# Substitutions in a minibinder against bacillolysin

The target is bacillolysin from Actinomycetes, possibly a single domain of it.

Target sequence: MIVHEYGHAVHHAQVPGFGTTPESGAIGEAFGDYLAVAVGTHAAGKYGWPVKADAACVADWDATGYSEAPHCLRRIDGTKTYADREGEVHADGEIWSRALLDIRTSLGARTADRIIVNAQFGFAPDTSFRDAALTTIATAEKMYGSGAAKAVRDAFRAREIPGV

Starting binder: SLLIILFANEEFSPVLVFKEEDGLMEMDIYDEPFPEVLKKFKDEPGATVVRDEDGNPIGVIIRRD

Folding the sequences together gives this model.
């Protein structure tokens, strides 16, 4: 789980004070979860470590109530859409992290990682999902052109984020 | 400006590195042990060692104008 926490450090370095609202906080949680899965997948492939049976699972190493491994606090391959928001940053983060996973599936790991991390410089500290999604689409267009932008837009549209 | 962020995945490689230069951030994973990566970067101008609640170094953030 430590890699998830690095996501917060990265986001705060890019945008001081990021995550001041429920939607911006959820984006921060989603990035941490995406990063944890991305690093785990890379390490398994690079070092020949056993691949987790459930690669989209975000494990919790905290012993409270969930002692059996592998244990999933959250997943990044979920089916939540914008209408499923609860106002809780971890739960709502599964809306955004599914979009990030779809971008990765569509464009490949390196292209997706670059788009996702560079778009975050353009997020307001209190960004909405809509504004963050539009910024990410624009970043994809600038870096890789209209095909990448379409893939990113499709990922956010699948989450039913309004205005994208 | 320059922003480099280095994180250890526990006590071993890989080390996760985010490096922004000229408005573009790259994410890379180094195969070196974290203590060796820490030695390379902790004394860089603008470096701040990131520590956990127990004071153990878990990363370095390097920021320059």
């Amino acid at each position: 789980m430590i890699v998830h926490e690095y996501g917060h450090a990265v986001h705060h370095a890019q945008v001081p004070g990021f995550g001041t609202t429920p939607e911006s906080g959820a984006i921060g949680e989603a990035f941490g979860d995406y990063l944890a899965v991305a690093v785990g997948t890379h390490a398994a492939g690079k070092y020949g470590w056993p691949v987790k049976a459930d690669a989209a699972c975000v494990a919790d190493w905290d012993a409270t109530g969930y002692s059996e491994a592998p244990h999933c606090l959250r997943r990044i391959d979920g089916t939540k859409t914008y209408a499923d928001r609860e106002g809780e940053v971890h739960a709502d983060g599964e809306i955004w992290s599914r979009a990030l996973l779809d971008i990765r599936t569509s464009l490949g790991a390196r292209t997706a990682d670059r788009i996702i991390v560079n778009a975050q410089f353009g997020f307001a500290p209190d960004t909405s999902f809509r504004d963050a999604a539009l910024t990410t689409i624009a970043t994809a267009e600038k870096m890789y052109g209209s095909g990448a932008a379409k893939a990113v837009r499709d990922a956010f549209r699948a989450r039913e984020i309004p205005g994208v | 400006s320059l922003l480099i962020i280095l994180f250890a995945n526990e006590e071993f490689s890989p080390v996760l590195v985010f490096k922004e230069e000229d408005g573009l951030m790259e994410m890379d994973i180094y195969d070196e042990p974290f203590p060796e990566v820490l030695k390379k970067f902790k004394d860089e101008p603008g470096a701040t060692v990131v520590r956990d609640e127990d004071g153990n170094p878990i990363g370095v953030i390097i920021r320059r104008d």

Every structure and every effect on binding described here is computed rather than measured.

## Round 1: L24I

What happens when leucine 24, on the binder's third strand, becomes its isomer isoleucine?

Result: Predicted affinity is essentially unchanged. Leucine only grazes target R114, N118 and M143, and isoleucine grazes the first two, so side-chain shape probably matters little here. Elsewhere, binder S13 meets target W49, and binder D31 loses its salt bridge to target K46. The starting design remains the template, the best design so far.

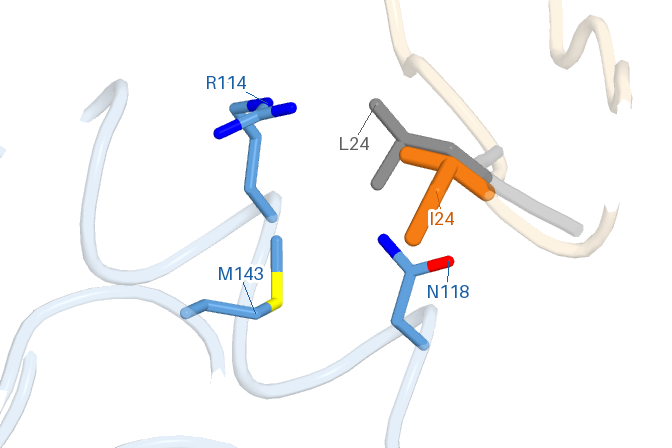
L24I beside target R114, N118 and M143, with the old side chain gray, the new one orange and target residues blue. These views use one predicted model apiece and draw its polar contacts as dashes; some don't hold up in repeat predictions, and the text doesn't count them.

## Round 2: I5Q

How does the design respond to a polar glutamine in place of isoleucine on the first strand?

Result: Predicted affinity falls. Binder I5 has no lasting contact with the target, and the variant cannot be placed reliably, so contacts do not explain the loss. Isoleucine favors strands and may support the binder's own fold. The template keeps I5.

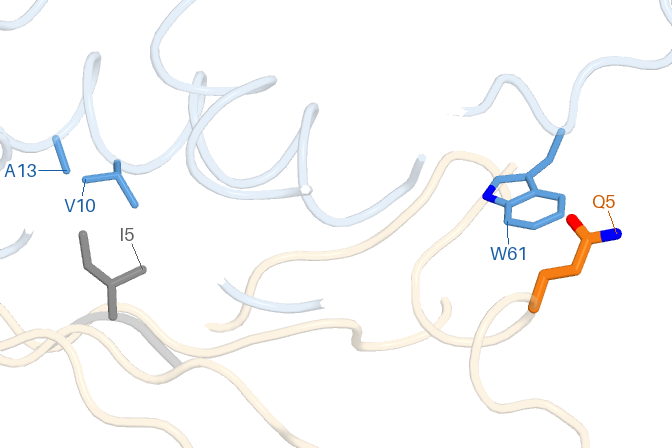
I5Q laid onto the template's pose, with target V10, A13 and W61.

## Round 3: D31S

What follows from trading a charged aspartate on the third strand for a neutral serine?

Result: Predicted binding holds about level. Aspartate lies against target K46 and forms a salt bridge with it, whereas serine rests on target Y47. Either the bridge contributes little or the new contact makes up for it. The substitution is not carried forward.

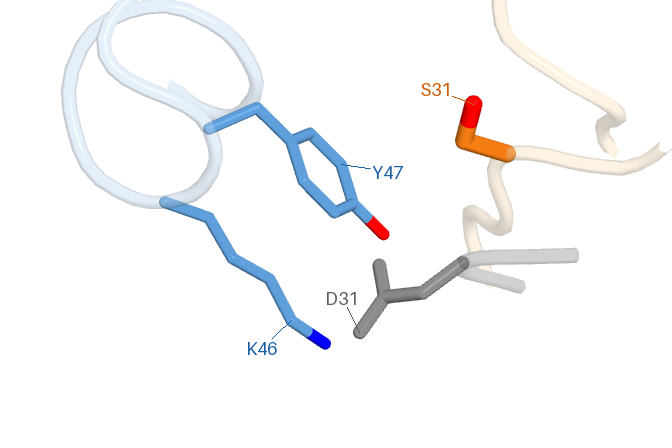
D31S with target K46 and Y47.

## Round 4: E26R

What does reversing a charge on the third strand, from glutamate to arginine, do?

Result: It brings a predicted loss. Binder E26 forms salt bridges with target R110 and R114 and leans on the latter. The arginine variant has no dependable bound arrangement, plausibly because a positive charge beside those arginines turns attraction into repulsion. E26 stays.

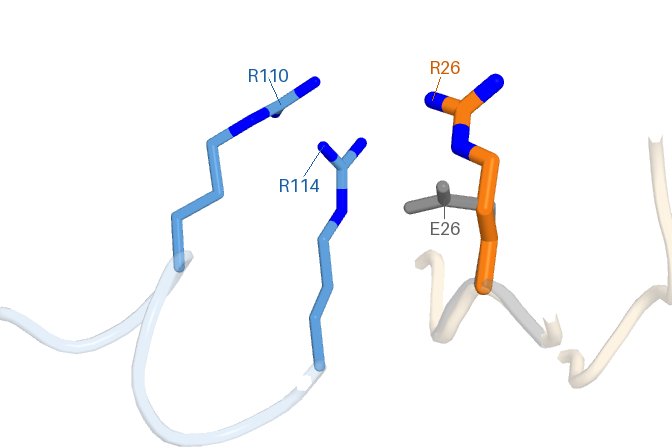
E26R with target R110 and R114.

## Round 5: M25F

How does an aromatic ring compare with flexible methionine at binder position 25, on the same strand?

Result: The two are about even in predicted affinity. Both contact target V117 and F121 and make a backbone hydrogen bond to target N118. Phenylalanine also reaches target Q14, to no evident benefit. The site appears to accept either hydrophobic residue, and the template retains methionine.

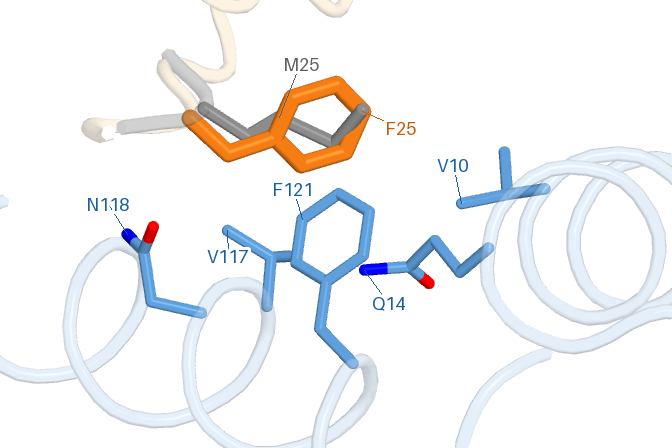
M25F among target V10, Q14, V117, N118 and F121.

## Round 6: A8L

What is the effect of enlarging a first-strand alanine to leucine?

Result: There is a large predicted gain. Alanine only brushes target Y6, while leucine settles against target V39, and covering that nonpolar surface is a likely source of the gain. Other contacts move too: binder L2 meets target F121, and binder I29 gains contact with target Y47 and a backbone hydrogen bond to target K46, which binder D31 lets go. The A8L variant becomes the template.

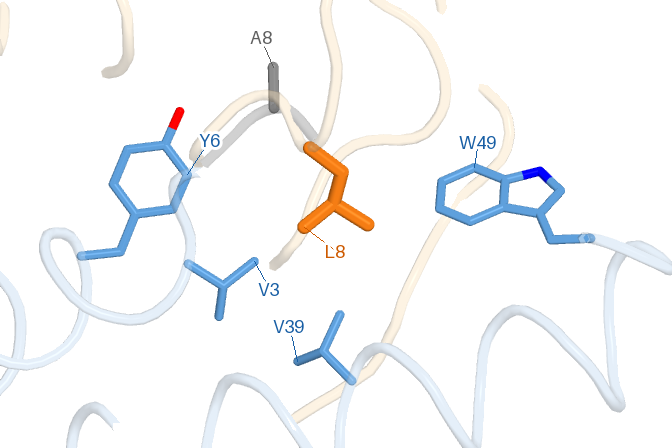
A8L with target V3, Y6, V39 and W49.

## Round 7: I4R

What if isoleucine 4, also on the binder's first strand, becomes a long, charged arginine?

Result: Predicted affinity falls sharply. Isoleucine sits against target V10, but arginine finds no stable partner and the binder shifts. Despite some new contacts, including binder F18 with target F31, binder L2 leaves target A13 and F121, and binder L8 leaves target V39. A charge seems poorly suited to this nonpolar patch. The template is unchanged.

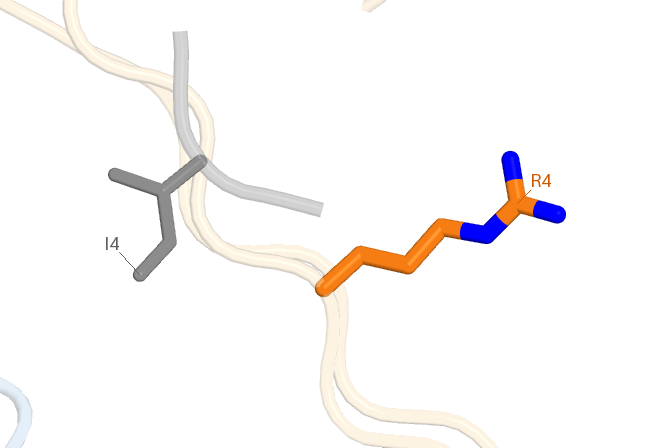
I4R, with the earlier binder laid onto the new pose.

## Round 8: L8N

How does asparagine, similar in size to leucine but polar, fare at binder position 8?

Result: The predicted loss is large. The contact with target V39 disappears, and the residue instead makes a backbone hydrogen bond to target Y6. Binder L2 also parts from target F121, and binder P14 from target W49. With alanine and asparagine both well behind leucine, this position seems to need reach and nonpolar character together. L8 is kept.

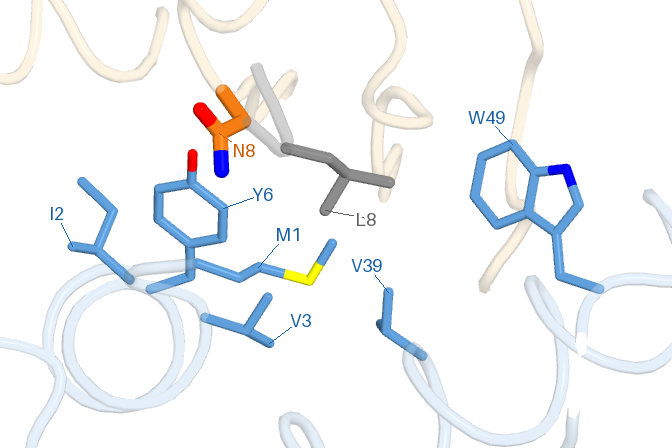
L8N with target residues including V3, Y6, V39 and W49.

## Round 9: G23I

What comes of replacing a glycine in a binder loop with branched isoleucine?

Result: Predicted affinity drops steeply. Glycine makes only glancing contact with target N118, and the variant has no trustworthy placement from which to read contacts. Glycine permits backbone angles that isoleucine resists, so the loop may be distorted, or there may be no room for a side chain. The template keeps G23.

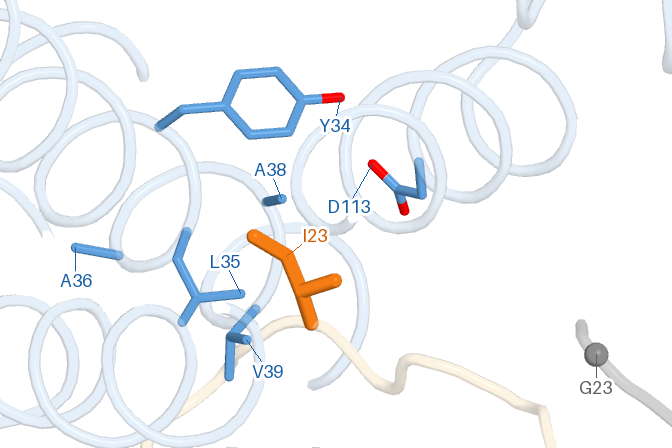
G23I laid onto the template's pose, with target Y34, L35, A36, A38, V39 and D113.

## Round 10: L16F

On the second strand, what happens when leucine gives way to the larger phenylalanine?

Result: A large predicted loss follows. Leucine contacts target V39, while phenylalanine touches both V39 and target L35, and binder I4 additionally reaches target A13. These added contacts do not account for the outcome, though the rigid ring may fit awkwardly against the target helix. Leucine remains.

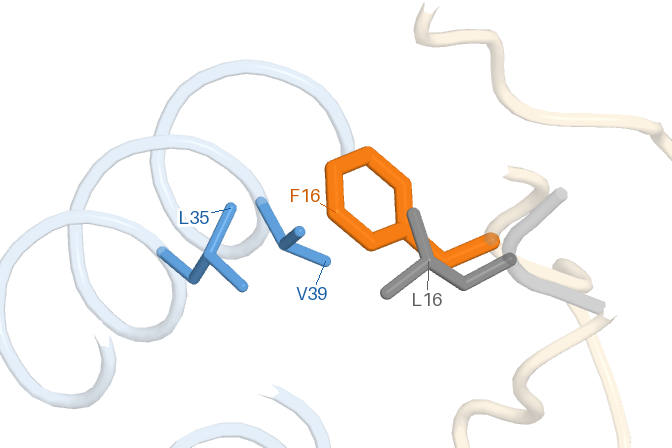
L16F with target L35 and V39.

## Round 11: L6I

What does moving a side-chain branch, from leucine to isoleucine, do on the first strand?

Result: Predicted affinity falls by a wide margin. Both residues lie against target Y6, so the direct contact offers no explanation. Around it, binder L2, P14 and I61 lose contacts with target F121, W49 and A13 respectively, while binder F12 and M25 gain others. Branching nearer the backbone may alter how the strand seats. The template retains L6.

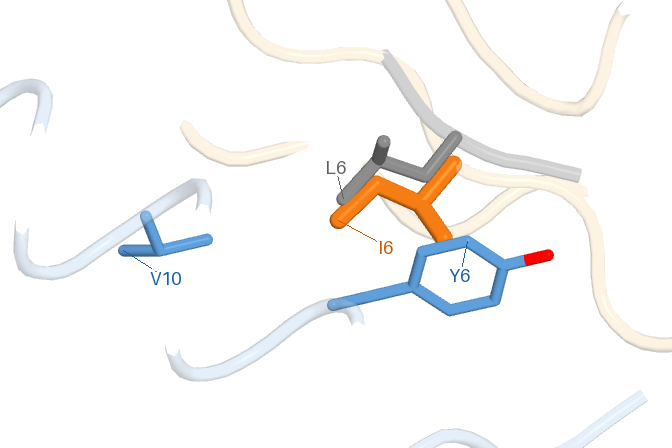
L6I with target Y6 and V10.

## Round 12: P14M

How does the design fare with methionine in place of a second-strand proline?

Result: Predicted affinity rises. Methionine has the same partners as proline, target Y47 and W49, and some contacts elsewhere lapse, including binder L2 with target F121 and binder L24 with target M143. The contacts alone leave the gain unexplained. Methionine may mold better to the aromatic rings, or suit a strand backbone better. P14M joins A8L in the template.

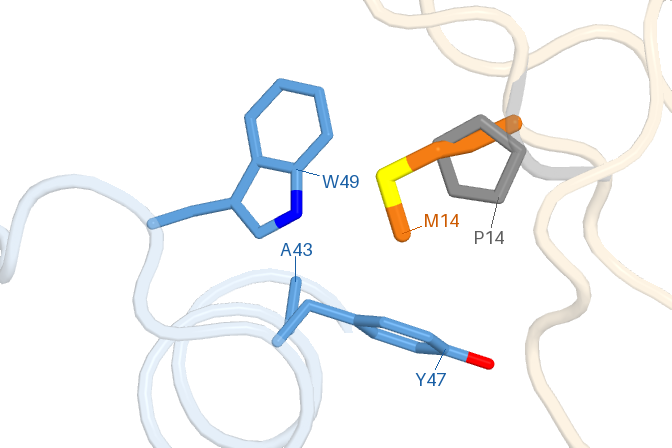
P14M with target A43, Y47 and W49.

## Round 13: F7Q

What happens when a first-strand phenylalanine becomes a polar glutamine?

Result: This is a predicted gain. Either residue makes a backbone hydrogen bond to target Y6, an interaction that needs no particular side chain. Binder L2 regains target F121 and binder L24 regains target M143, so the benefit may be indirect, through a small adjustment in how the binder sits. F7Q is carried forward.

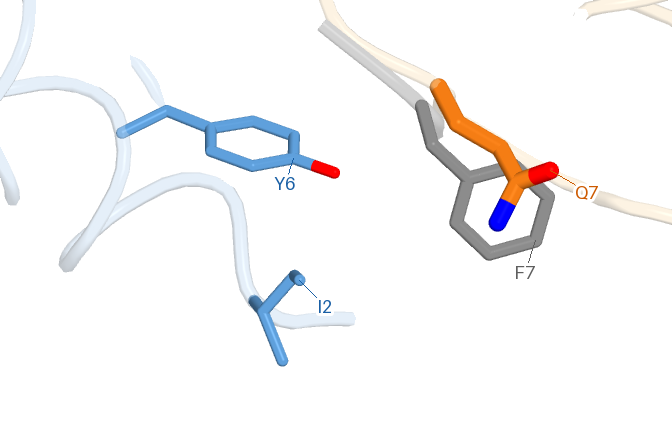
F7Q with target I2 and Y6.

## Round 14: F18L

What is the effect of trimming a second-strand phenylalanine to leucine?

Result: Predicted affinity falls. The ring spans target V10, L35 and V117, whereas leucine reaches only V10. Binder L16 picks up target L35 and binder I61 picks up target A13, but these apparently cannot replace a side chain that bridges the whole hydrophobic patch. F18 stays in the template.

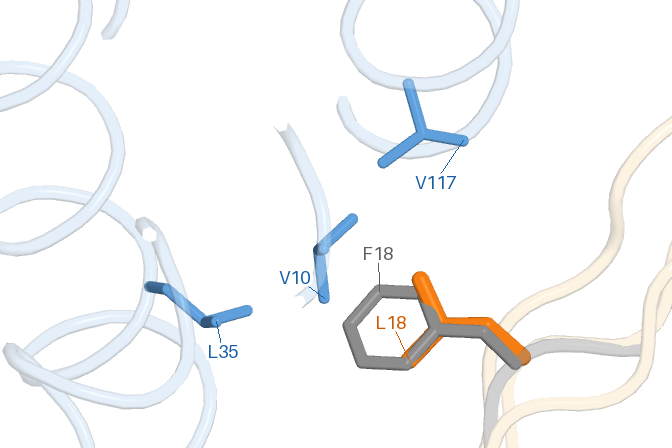
F18L with target V10, L35 and V117.

## Round 15: L16F

How does phenylalanine at binder position 16 behave now that the template includes P14M/F7Q?

Result: Again the predicted loss is large. Leucine still rests on target V39, and this time the variant cannot be positioned with any certainty. A loss in both backgrounds suggests that the difficulty lies with the ring at this site. The template stands.

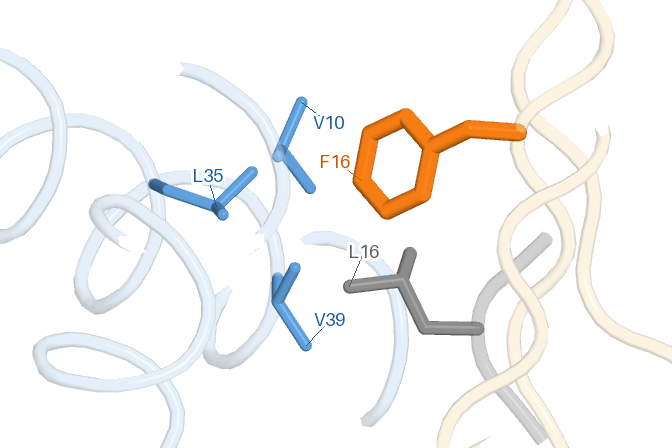
L16F laid onto the template's pose, with target V10, L35 and V39.

## Round 16: L16S

What about a small, polar serine at the same position?

Result: Predicted affinity falls heavily. Serine scarcely reaches target V39, against which leucine sits firmly. Binder I4 and L8 gain contacts, but binder L24 loses target M143 and binder M27 loses target L35. Together with the phenylalanine rounds, this points to a need for a medium-sized nonpolar side chain. L16 is retained.

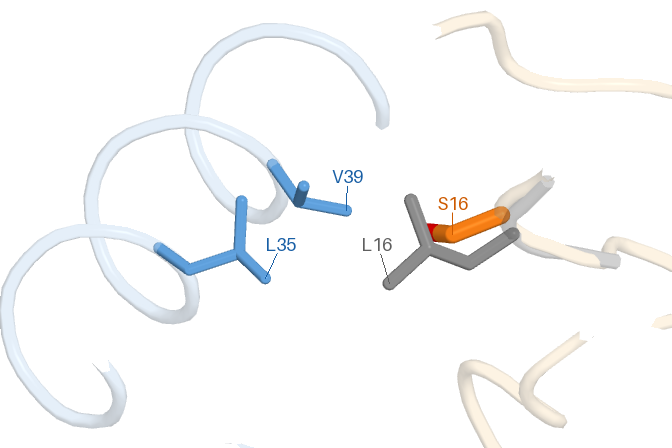
L16S with target L35 and V39.

## The final design: F7Q/A8L/P14M

The best design overall carries F7Q/A8L/P14M. It shows a large predicted gain over the start, and its interface is modelled with confidence.

Final binder: SLLIILQLNEEFSMVLVFKEEDGLMEMDIYDEPFPEVLKKFKDEPGATVVRDEDGNPIGVIIRRD

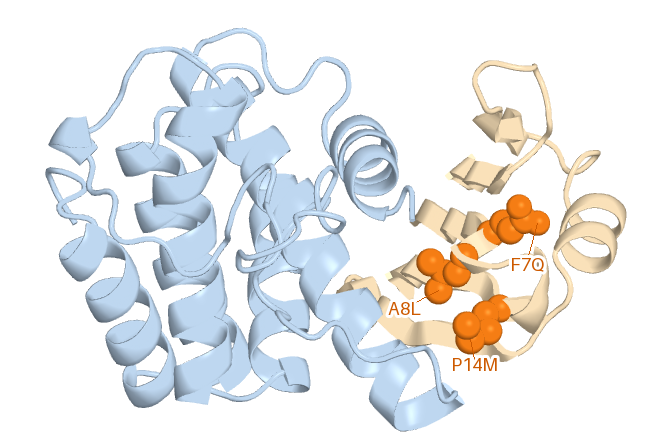
The whole final complex, with the target pale blue, the binder pale orange and the F7Q/A8L/P14M side chains as orange spheres.

## What this target wants from a binder

The predictions favor strands that lay well-fitted nonpolar side chains against the target's helices. On the binder, that means I4 at target V10, L6 at target Y6, L8 and L16 at target V39, and an aromatic F18 across target V10, L35 and V117. Methionine is preferred to proline at binder position 14, beside target Y47 and W49, while position 25 takes methionine or phenylalanine against target V117 and F121.

Among the binder's polar residues, the predictions favor an acidic E26 facing target R110 and R114, and glutamine over phenylalanine at position 7, where the contact runs through the backbone. The salt bridge from binder D31 appears dispensable.

They argue against arginine at binder positions 4 and 26, small or polar residues at 8 and 16, and a smaller side chain at 18. Even nonpolar replacements, such as isoleucine at 6 or phenylalanine at 16, can bring large predicted losses. Binder I5 and G23 hardly engage the target, yet the substitution tried at each lowers predicted affinity, so both are best left in place.